Substitutions in a minibinder against a bacterial YlxR family protein

The target is a YlxR family protein from bacteria.

Target sequence: MTEQGTHTKRQRTCISCGVTTDKATLMRIVRTPKGTPEFDAGGRAAGRGAYVCSSECFAAAMKKKKLDRALKTTLDSDDYERIAACVASYEREVRE

Starting minibinder, the first parent sequence: GSEEALEELKMNMIIMYLEMNREFDRIIARAAKSGSFSPEQVEELARTLYRILENYRPALRRVLAQ

Predicted starting complex, target first:
Amino acid sequence: MTEQGTHTKRQRTCISCGVTTDKATLMRIVRTPKGTPEFDAGGRAAGRGAYVCSSECFAAAMKKKKLDRALKTTLDSDDYERIAACVASYEREVRE
Amino acid sequence: GSEEALEELKMNMIIMYLEMNREFDRIIARAAKSGSFSPEQVEELARTLYRILENYRPALRRVLAQ
Repeated sequence: MTEQGTHTKRQRTCISCGVTTDKATLMRIVRTPKGTPEFDAGGRAAGRGAYVCSSECFAAAMKKKKLDRALKTTLDSDDYERIAACVASYEREVRE
Repeated sequence: GSEEALEELKMNMIIMYLEMNREFDRIIARAAKSGSFSPEQVEELARTLYRILENYRPALRRVLAQ
């Protein structure tokens, strides 16, 4: 018996490697309505979002300005530093 | 300009931090599961961190030369 599908599962594409998978397995970075780029640990923050698989994918996206393009805003090093710290902490927690 | 060079340096440092943090976490997680932190894991961590730094040294020097 085939399991009735997961047709309604929300999938997102990692902006770095291009993998499309369940958004629950991805990390979300958002541009809030105030225009501030932030890490969205809960996945529910309002605003335009971009998704990455891992800290490795985040670093690669950072190198190529893919996050700036996806959020349609410019991130400076202070933004990247703040978000990178969250990415590292989140990835550590999820791996446990 | 010099502002652009400084920003590029900060960006490279953040990327290097993420790589080092990931390798550190991987080695520490293995040590926690085994209940010990072995001399072999210390050597592995040291080699990994030196390799990452060496990979970034030329890029950092190029940025600073601008």

The structures are computer predictions, and so are the binding outcomes, which are judged from how favorable each predicted interface looks; nothing here was measured.

1. Design 1 carries the substitution Leu64Ile, and it performs on par with the parent sequence in silico. Residue 64 lies on the binder's second helix, where neither the leucine nor the isoleucine keeps a lasting contact with the target. The two side chains are isomers of similar greasiness, so a small effect is unsurprising. The parent sequence stays as it is.

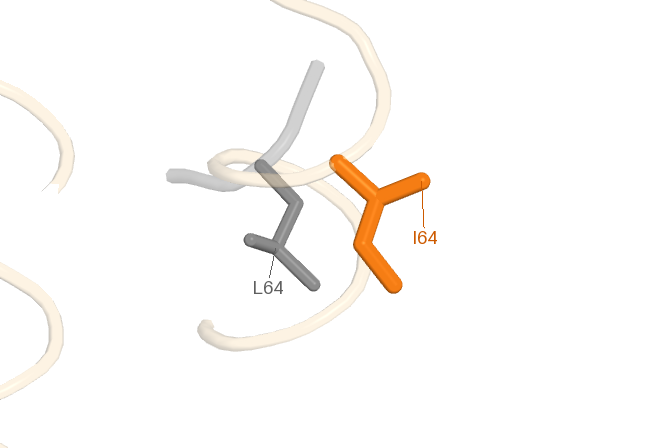
Leu64Ile on the binder, with the old side chain in gray and the new one in orange; target residues would be blue, but none is close enough to be drawn. The close-ups each come from a single predicted structure, whose polar contacts are dashed; the discussion ignores those that don't recur across predictions.

2. Design 2 carries Glu54Asp, and in silico it matches the parent sequence. This is another position on the binder's second helix with no lasting target contact before or after. Aspartate keeps glutamate's negative charge on a slightly shorter side chain, so little about the binder's chemistry changes. The substitution is not carried forward.

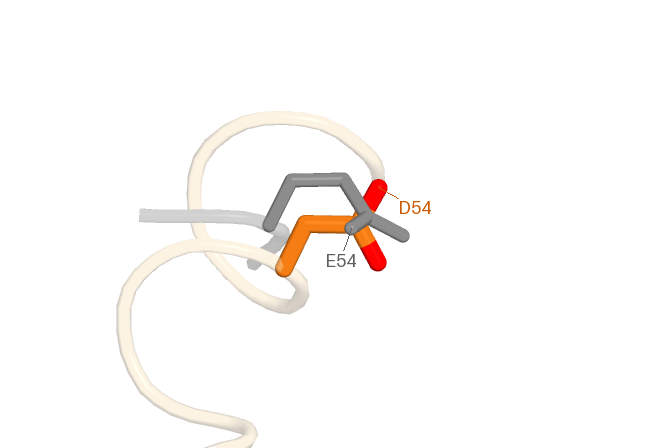
Glu54Asp on the binder's second helix, with no target residue close enough to be drawn.

3. Design 3 combines Phe37Met + Tyr56Phe, and it outperforms the parent sequence in silico by a wide margin. Binder residue 37 sits in a loop and touches nothing on the target in either form. Tyr56, on the second helix, only grazes the target's Lys63, and Phe56 loses even that. The gains appear elsewhere: the binder's Tyr17 now rests against the target's Ala85, Asn21 against Ala88, and Tyr50 hydrogen-bonds to Arg92. In exchange, the binder's Glu7 gives up its contacts with the target's Ser77. The new side chains do not explain the result directly, and the pair cannot be split into separate contributions. Both substitutions enter the parent sequence.

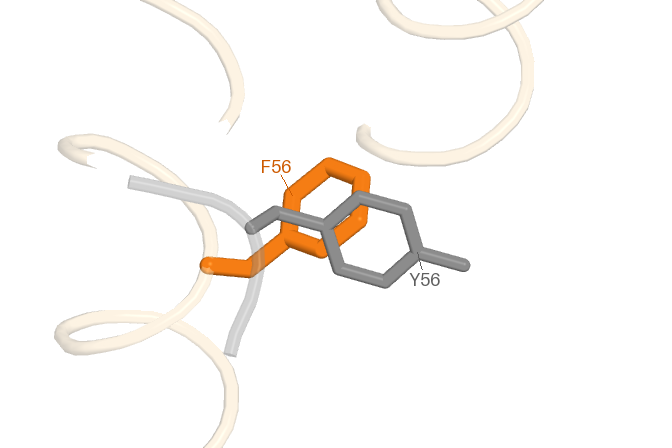
Tyr56Phe, with the old binder laid onto the new pose and no target residue close enough to be drawn.

4. Design 4 carries Arg62Ala, and its predicted performance is level with the parent sequence. The change removes a long, positively charged side chain from the second helix, but that arginine has no lasting contact with the target, and neither does the alanine. Losing a charge that engages nothing probably costs little. The parent sequence is unchanged.

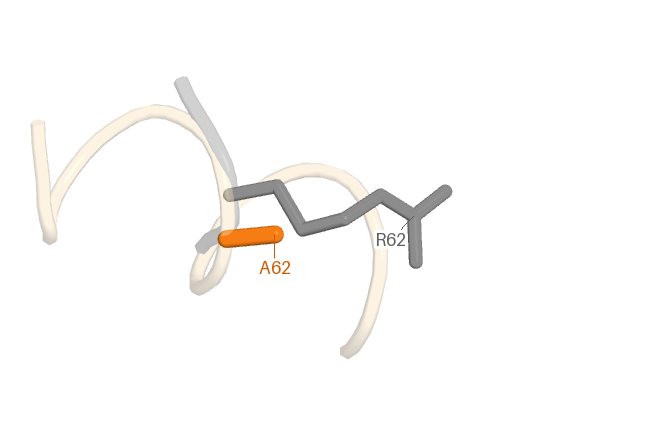
Arg62Ala on the binder's second helix, with no target residue close enough to be drawn.

5. Design 5 carries Arg61Gln, and it underperforms the parent sequence in silico by a wide margin. In the parent sequence, Arg61 on the second helix lies against the target's Glu81 and forms a salt bridge with it. Glutamine is polar but uncharged, so it cannot replace that salt bridge. In the model the binder settles in a different pose, where Gln61 hydrogen-bonds to the target's Thr20 instead. Losing the charge pairing is a likely contributor. The arginine stays.

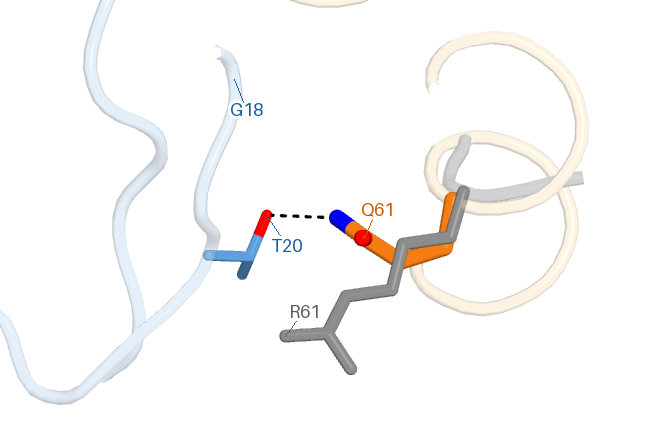
Arg61Gln, with the old binder laid onto the new pose, near the target's Gly18 and Thr20.

6. Design 6 combines Ile14Trp + Asp25Trp, and it falls far short of the parent sequence in silico. Both positions are on the binder's first helix. Ile14 nestles against the target's Met62, Ser77, Tyr80 and Glu81, while Asp25 forms a salt bridge with the target's Arg92. The prediction does not settle on a trustworthy placement for the new design, so the tryptophans' contacts cannot be read. Tryptophan is much larger than isoleucine and lacks aspartate's charge, so either change could plausibly hurt; the pair does not show which does. Neither is kept.

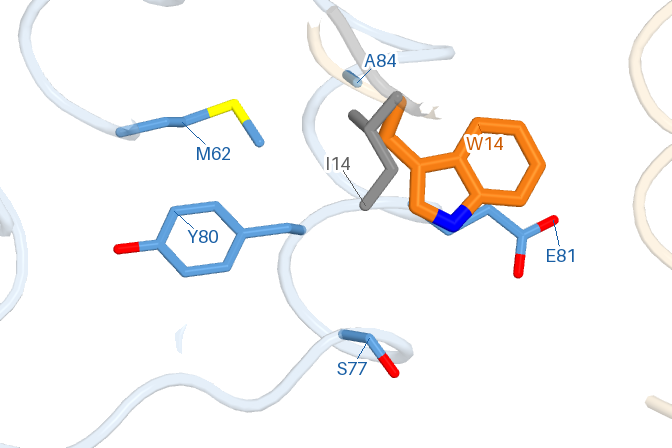
Ile14Trp near the target's Met62, Ser77, Tyr80, Glu81 and Ala84.

7. Design 7 combines Leu18Tyr + Arg57Met, and it too underperforms the parent sequence by a wide margin in silico. Leu18, on the first helix, sits against the target's Phe58, Ala59 and Ala84; Arg57, on the second, forms a salt bridge with the target's Glu81. Methionine cannot carry that charge, and tyrosine brings a bulkier, more polar side chain to a greasy site. The model offers no reliable placement, and the two effects remain tangled. The parent sequence stands.

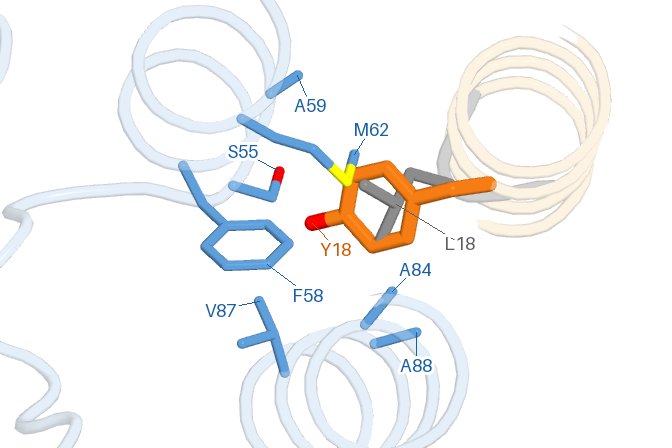
Leu18Tyr near the target's Ser55, Phe58, Ala59, Met62, Ala84, Val87 and Ala88.

8. Design 8 carries Arg57His, and it underperforms the parent sequence in silico, though less drastically than the design before it. His57 still reaches the target's Glu81, touching it and forming a hydrogen bond, but the salt bridge made by Arg57 is gone. Histidine is usually mostly uncharged at neutral pH, so a weaker predicted pairing with the acidic glutamate is a reasonable reading. Arginine remains at 57.

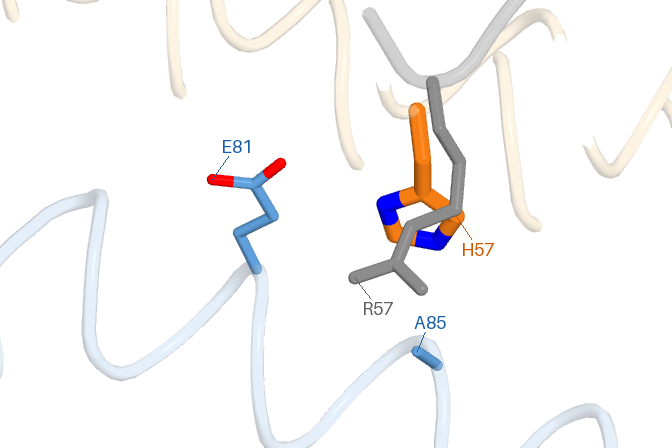
Arg57His near the target's Glu81 and Ala85.

9. Design 9 combines Leu18Tyr + Arg61His, and in silico it trails the parent sequence by a wide margin. Leu18 contributes greasy contact with the target's Phe58, Ala59 and Ala84, and Arg61 a salt bridge with Glu81. No dependable pose emerges for the new pair, so its contacts are unknown. Weakening the charge opposite Glu81 may matter, as may the larger polar ring at 18, but this design cannot separate them. Both substitutions are dropped.

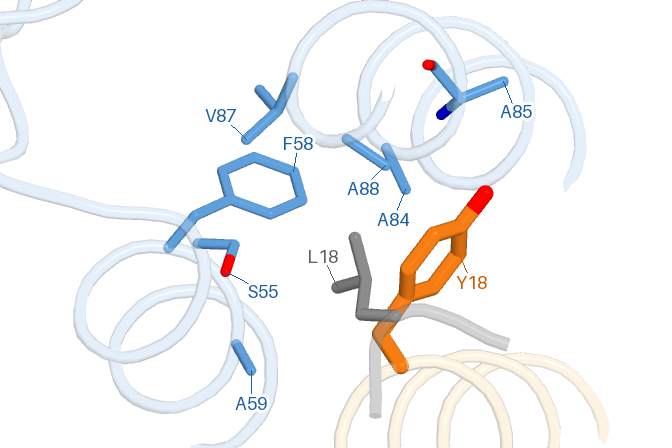
Leu18Tyr near the target's Ser55, Phe58, Ala59, Ala84, Ala85, Val87 and Ala88.

10. Design 10 carries Arg22Pro, and it underperforms the parent sequence in silico by a wide margin. Arg22 is on the first helix, where it lies against the target's Glu56 and forms a salt bridge with it. Proline removes the positive charge and also tends to disrupt helices, so it may disturb neighboring contacts as well as its own. The predicted pose is too uncertain to show what replaces them. Arg22 is retained.

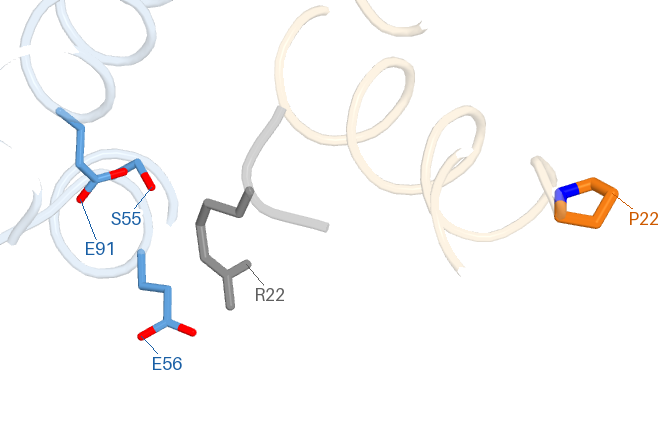
Arg22Pro, laid onto the earlier design's pose, near the target's Ser55, Glu56 and Glu91.

11. Design 11 combines Arg57Phe + Leu60Tyr, and it lands far below the parent sequence in silico. In the parent sequence, Arg57 forms a salt bridge with the target's Glu81, and Leu60 rests against the same residue. Neither Phe57 nor Tyr60 holds a lasting contact. Nearby, the binder's Tyr17 loses Ala85, and Leu64 loses Ser77 and Glu81. Phenylalanine cannot supply the lost charge, which probably contributes, though Leu60Tyr may share the blame. The parent sequence does not change.

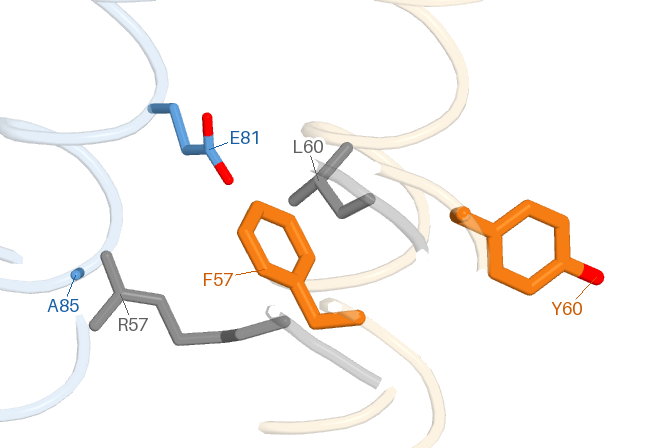
Arg57Phe and Leu60Tyr near the target's Glu81 and Ala85.

12. Design 12 carries Arg22Val, and it underperforms the parent sequence in silico. Val22 still touches the target's Glu56, but its short, uncharged side chain cannot form the salt bridge that Arg22 makes there. Contact alone therefore appears to be a poor substitute for opposite charge beside this acidic residue. The arginine is kept again.

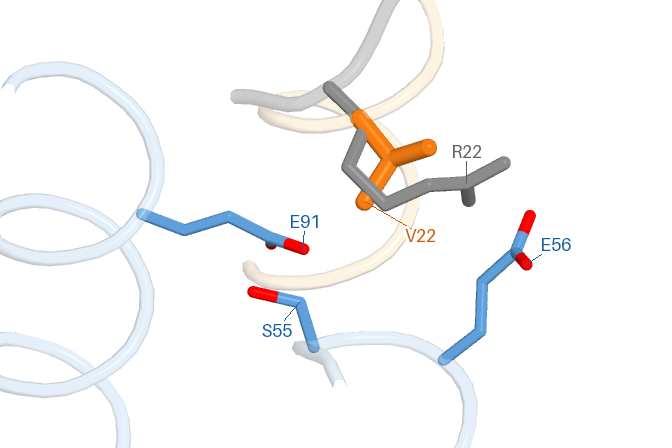
Arg22Val near the target's Ser55, Glu56 and Glu91.

13. Design 13 carries Asp25Glu, and in silico it does less well than the parent sequence. The negative charge is preserved, yet Glu25 only rests against the target's Arg92, without the salt bridge that Asp25 forms. The binder's Tyr50 also loses its hydrogen bond to Arg92, while Tyr17 gains contact with Ala88. The longer side chain seems to suit this spot less well, so length may matter as well as charge. Aspartate stays at 25.

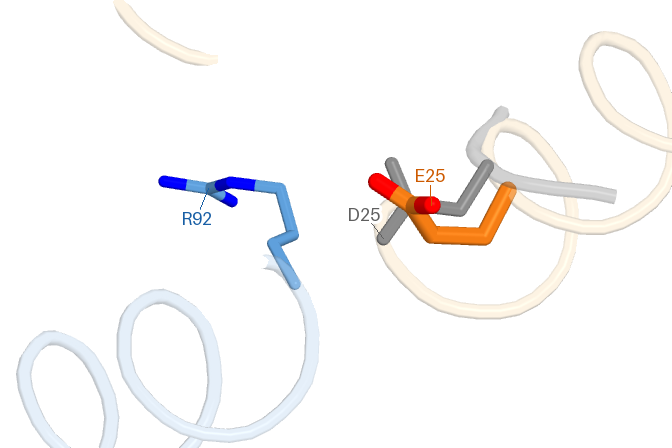
Asp25Glu near the target's Arg92.

14. Design 14 carries Ile14Asn, and it underperforms the parent sequence by a wide margin in silico. Ile14 fills a site beside the target's Met62, Ser77, Tyr80 and Glu81. Asparagine is polar and would offer little greasy contact to Met62 and Tyr80, a plausible reason for the drop. The prediction gives no pose firm enough to show where Asn14 ends up. Isoleucine is kept.

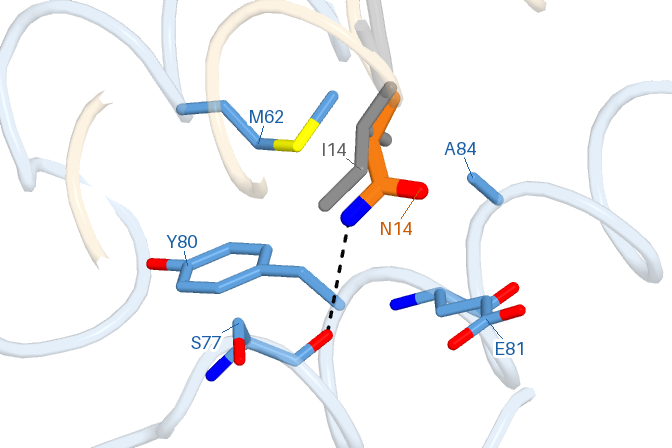
Ile14Asn near the target's Met62, Ser77, Tyr80, Glu81 and Ala84.

15. Design 15 carries Leu64Ile, and it outperforms the parent sequence in silico. The same substitution made no real difference in the starting sequence, where residue 64 had no lasting target contact. In the current parent sequence, Leu64 already touches the target's Ser77 and Glu81; Ile64 keeps both and adds Asp78. The binder's Glu7 also regains a hydrogen bond to Ser77. The branched side chain may simply fit this closer setting better. Ile64 joins the parent sequence.

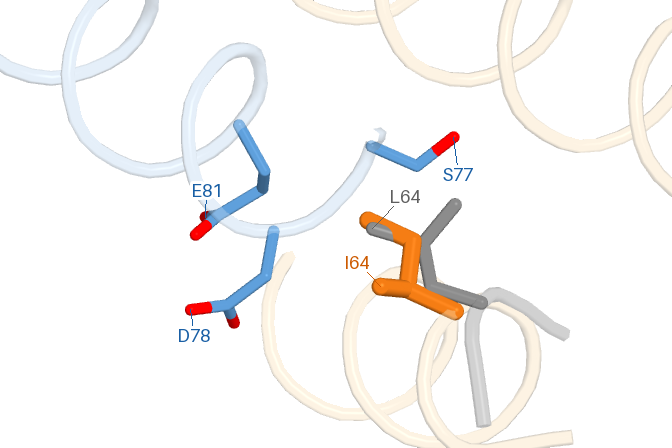
Leu64Ile near the target's Ser77, Asp78 and Glu81.

16. Design 16 carries Leu18Trp, and it underperforms the parent sequence in silico by a wide margin. Trp18 touches more of the target than Leu18 does, keeping Phe58, Ala59 and Ala84 while adding Ser55, Met62, Val87 and Ala88. The binder's Arg22 also gains a salt bridge with Glu56, though Ile14 loses Met62. The contact list does not explain so large a drop; one possibility is that the site accommodates the big ring poorly. Leucine remains at 18.

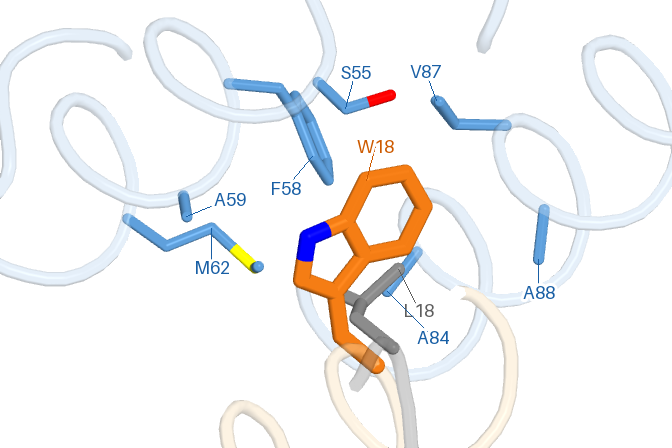
Leu18Trp near the target's Ser55, Phe58, Ala59, Met62, Ala84, Val87 and Ala88.

17. Design 17 combines Glu23Ile + Ile52Met, and its predicted performance equals that of the parent sequence. Residue 23 is on the first helix and residue 52 on the second, and neither has a lasting target contact in either form. Even exchanging a charged side chain for a greasy one at 23 leaves the combined result flat, perhaps because nothing on the target depends on it. Neither substitution is adopted.

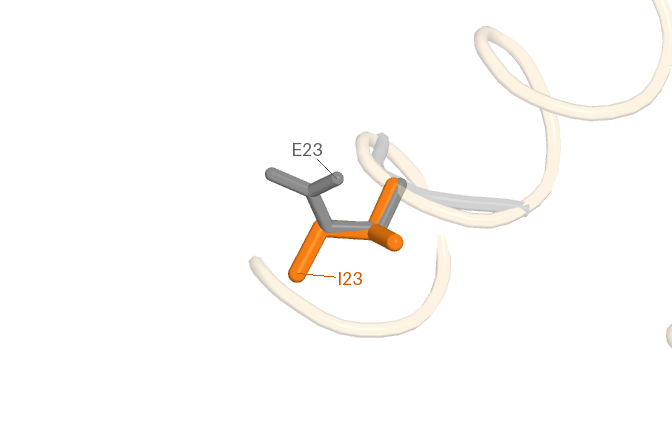
Glu23Ile on the binder's first helix, with no target residue close enough to be drawn.

18. Design 18 carries Pro58Ser, and it outperforms the parent sequence in silico. Residue 58 is on the second helix, and neither proline nor serine touches the target steadily, so direct contacts do not explain the gain. Proline often fits poorly inside helices, and serine may let this one form more comfortably. Ser58 is carried forward.

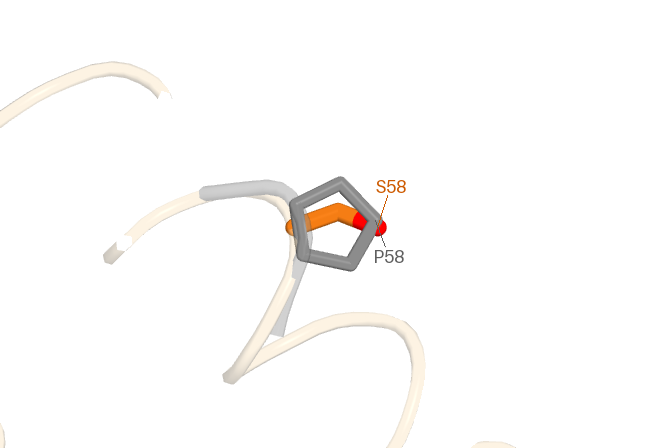
Pro58Ser on the binder's second helix, with no target residue close enough to be drawn.

19. Design 19 carries Asn21Leu, and it underperforms the parent sequence in silico by a wide margin. Asn21 touches the target's Ala88 and hydrogen-bonds to Arg92. Leu21 touches both residues but cannot form a side-chain hydrogen bond. Around it, the binder's Tyr17 loses Ala85, Arg22 loses its hydrogen bond to Ser55, and Asp25 no longer rests against Arg92, while Met11 and Ile14 gain contact with Ser77. Losing polarity beside Arg92 probably matters. Asn21 stays.

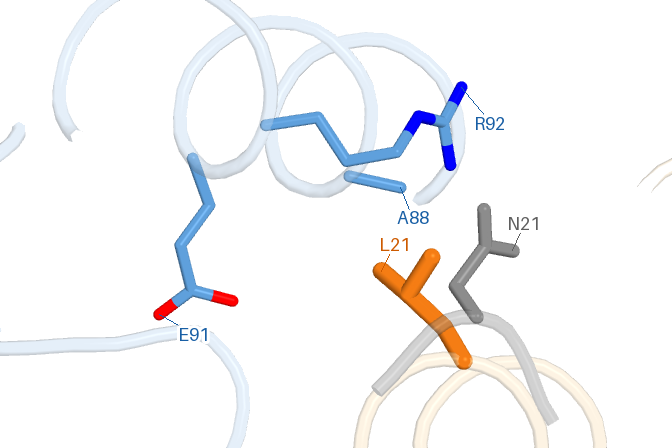
Asn21Leu near the target's Ala88, Glu91 and Arg92.

The best design overall is the last parent sequence, which carries Phe37Met, Tyr56Phe, Leu64Ile and Pro58Ser and outperforms the starting sequence in silico by a wide margin.

Final sequence: GSEEALEELKMNMIIMYLEMNREFDRIIARAAKSGSMSPEQVEELARTLYRILENFRSALRRVIAQ

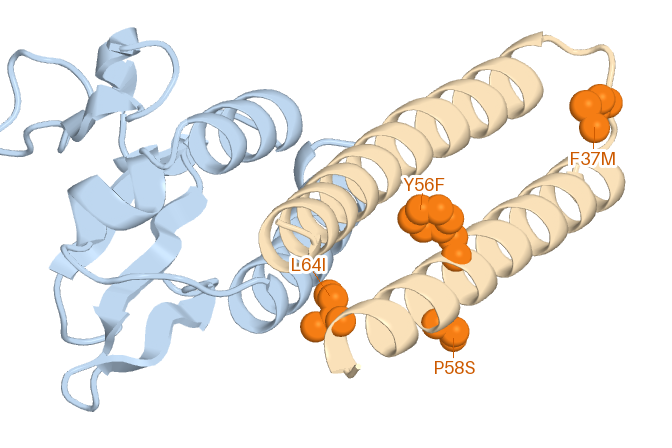
The whole final complex, with the target in pale blue, the binder in pale orange and the side chains that differ from the start as orange spheres.

For this target, the predictions favor a binder whose two helices divide the work. On the first helix, positions 14 and 18 call for mid-sized greasy side chains. Ile14 serves the site around the target's Met62 and Tyr80, where asparagine fares far worse. Leu18 serves the site around Phe58, Ala59 and Ala84, where tryptophan fares far worse despite touching more. Tyrosine at 18 appears only in pairs that do badly, so its own effect is uncertain.

Further along that helix, the predictions favor polar or charged partners: Asn21 and Asp25 for the target's Arg92, and Arg22 beside Ser55 and Glu56. At 25, even glutamate is predicted to be weaker than aspartate. Valine or proline at 22 loses ground, proline more heavily.

On the second helix, arginines at 57 and 61 suit the target's acidic Glu81. Histidine at 57 and glutamine at 61 both do worse, so polarity without a firm positive charge seems insufficient. Ile64 is favored once the helix lies close to Ser77, Asp78 and Glu81. Leu60 also touches Glu81, but it was changed only alongside Arg57, so its importance remains open.

Positions without target contact deserve an open mind. Several changes there do nothing, yet Pro58Ser helps, and Phe37Met + Tyr56Phe together help greatly for reasons the contacts leave unclear. What the predictions advise against is oversized rings at 18, lost charge opposite Glu81 or Glu56, greasy replacements beside Arg92, and the assumption that more contact always means stronger predicted binding.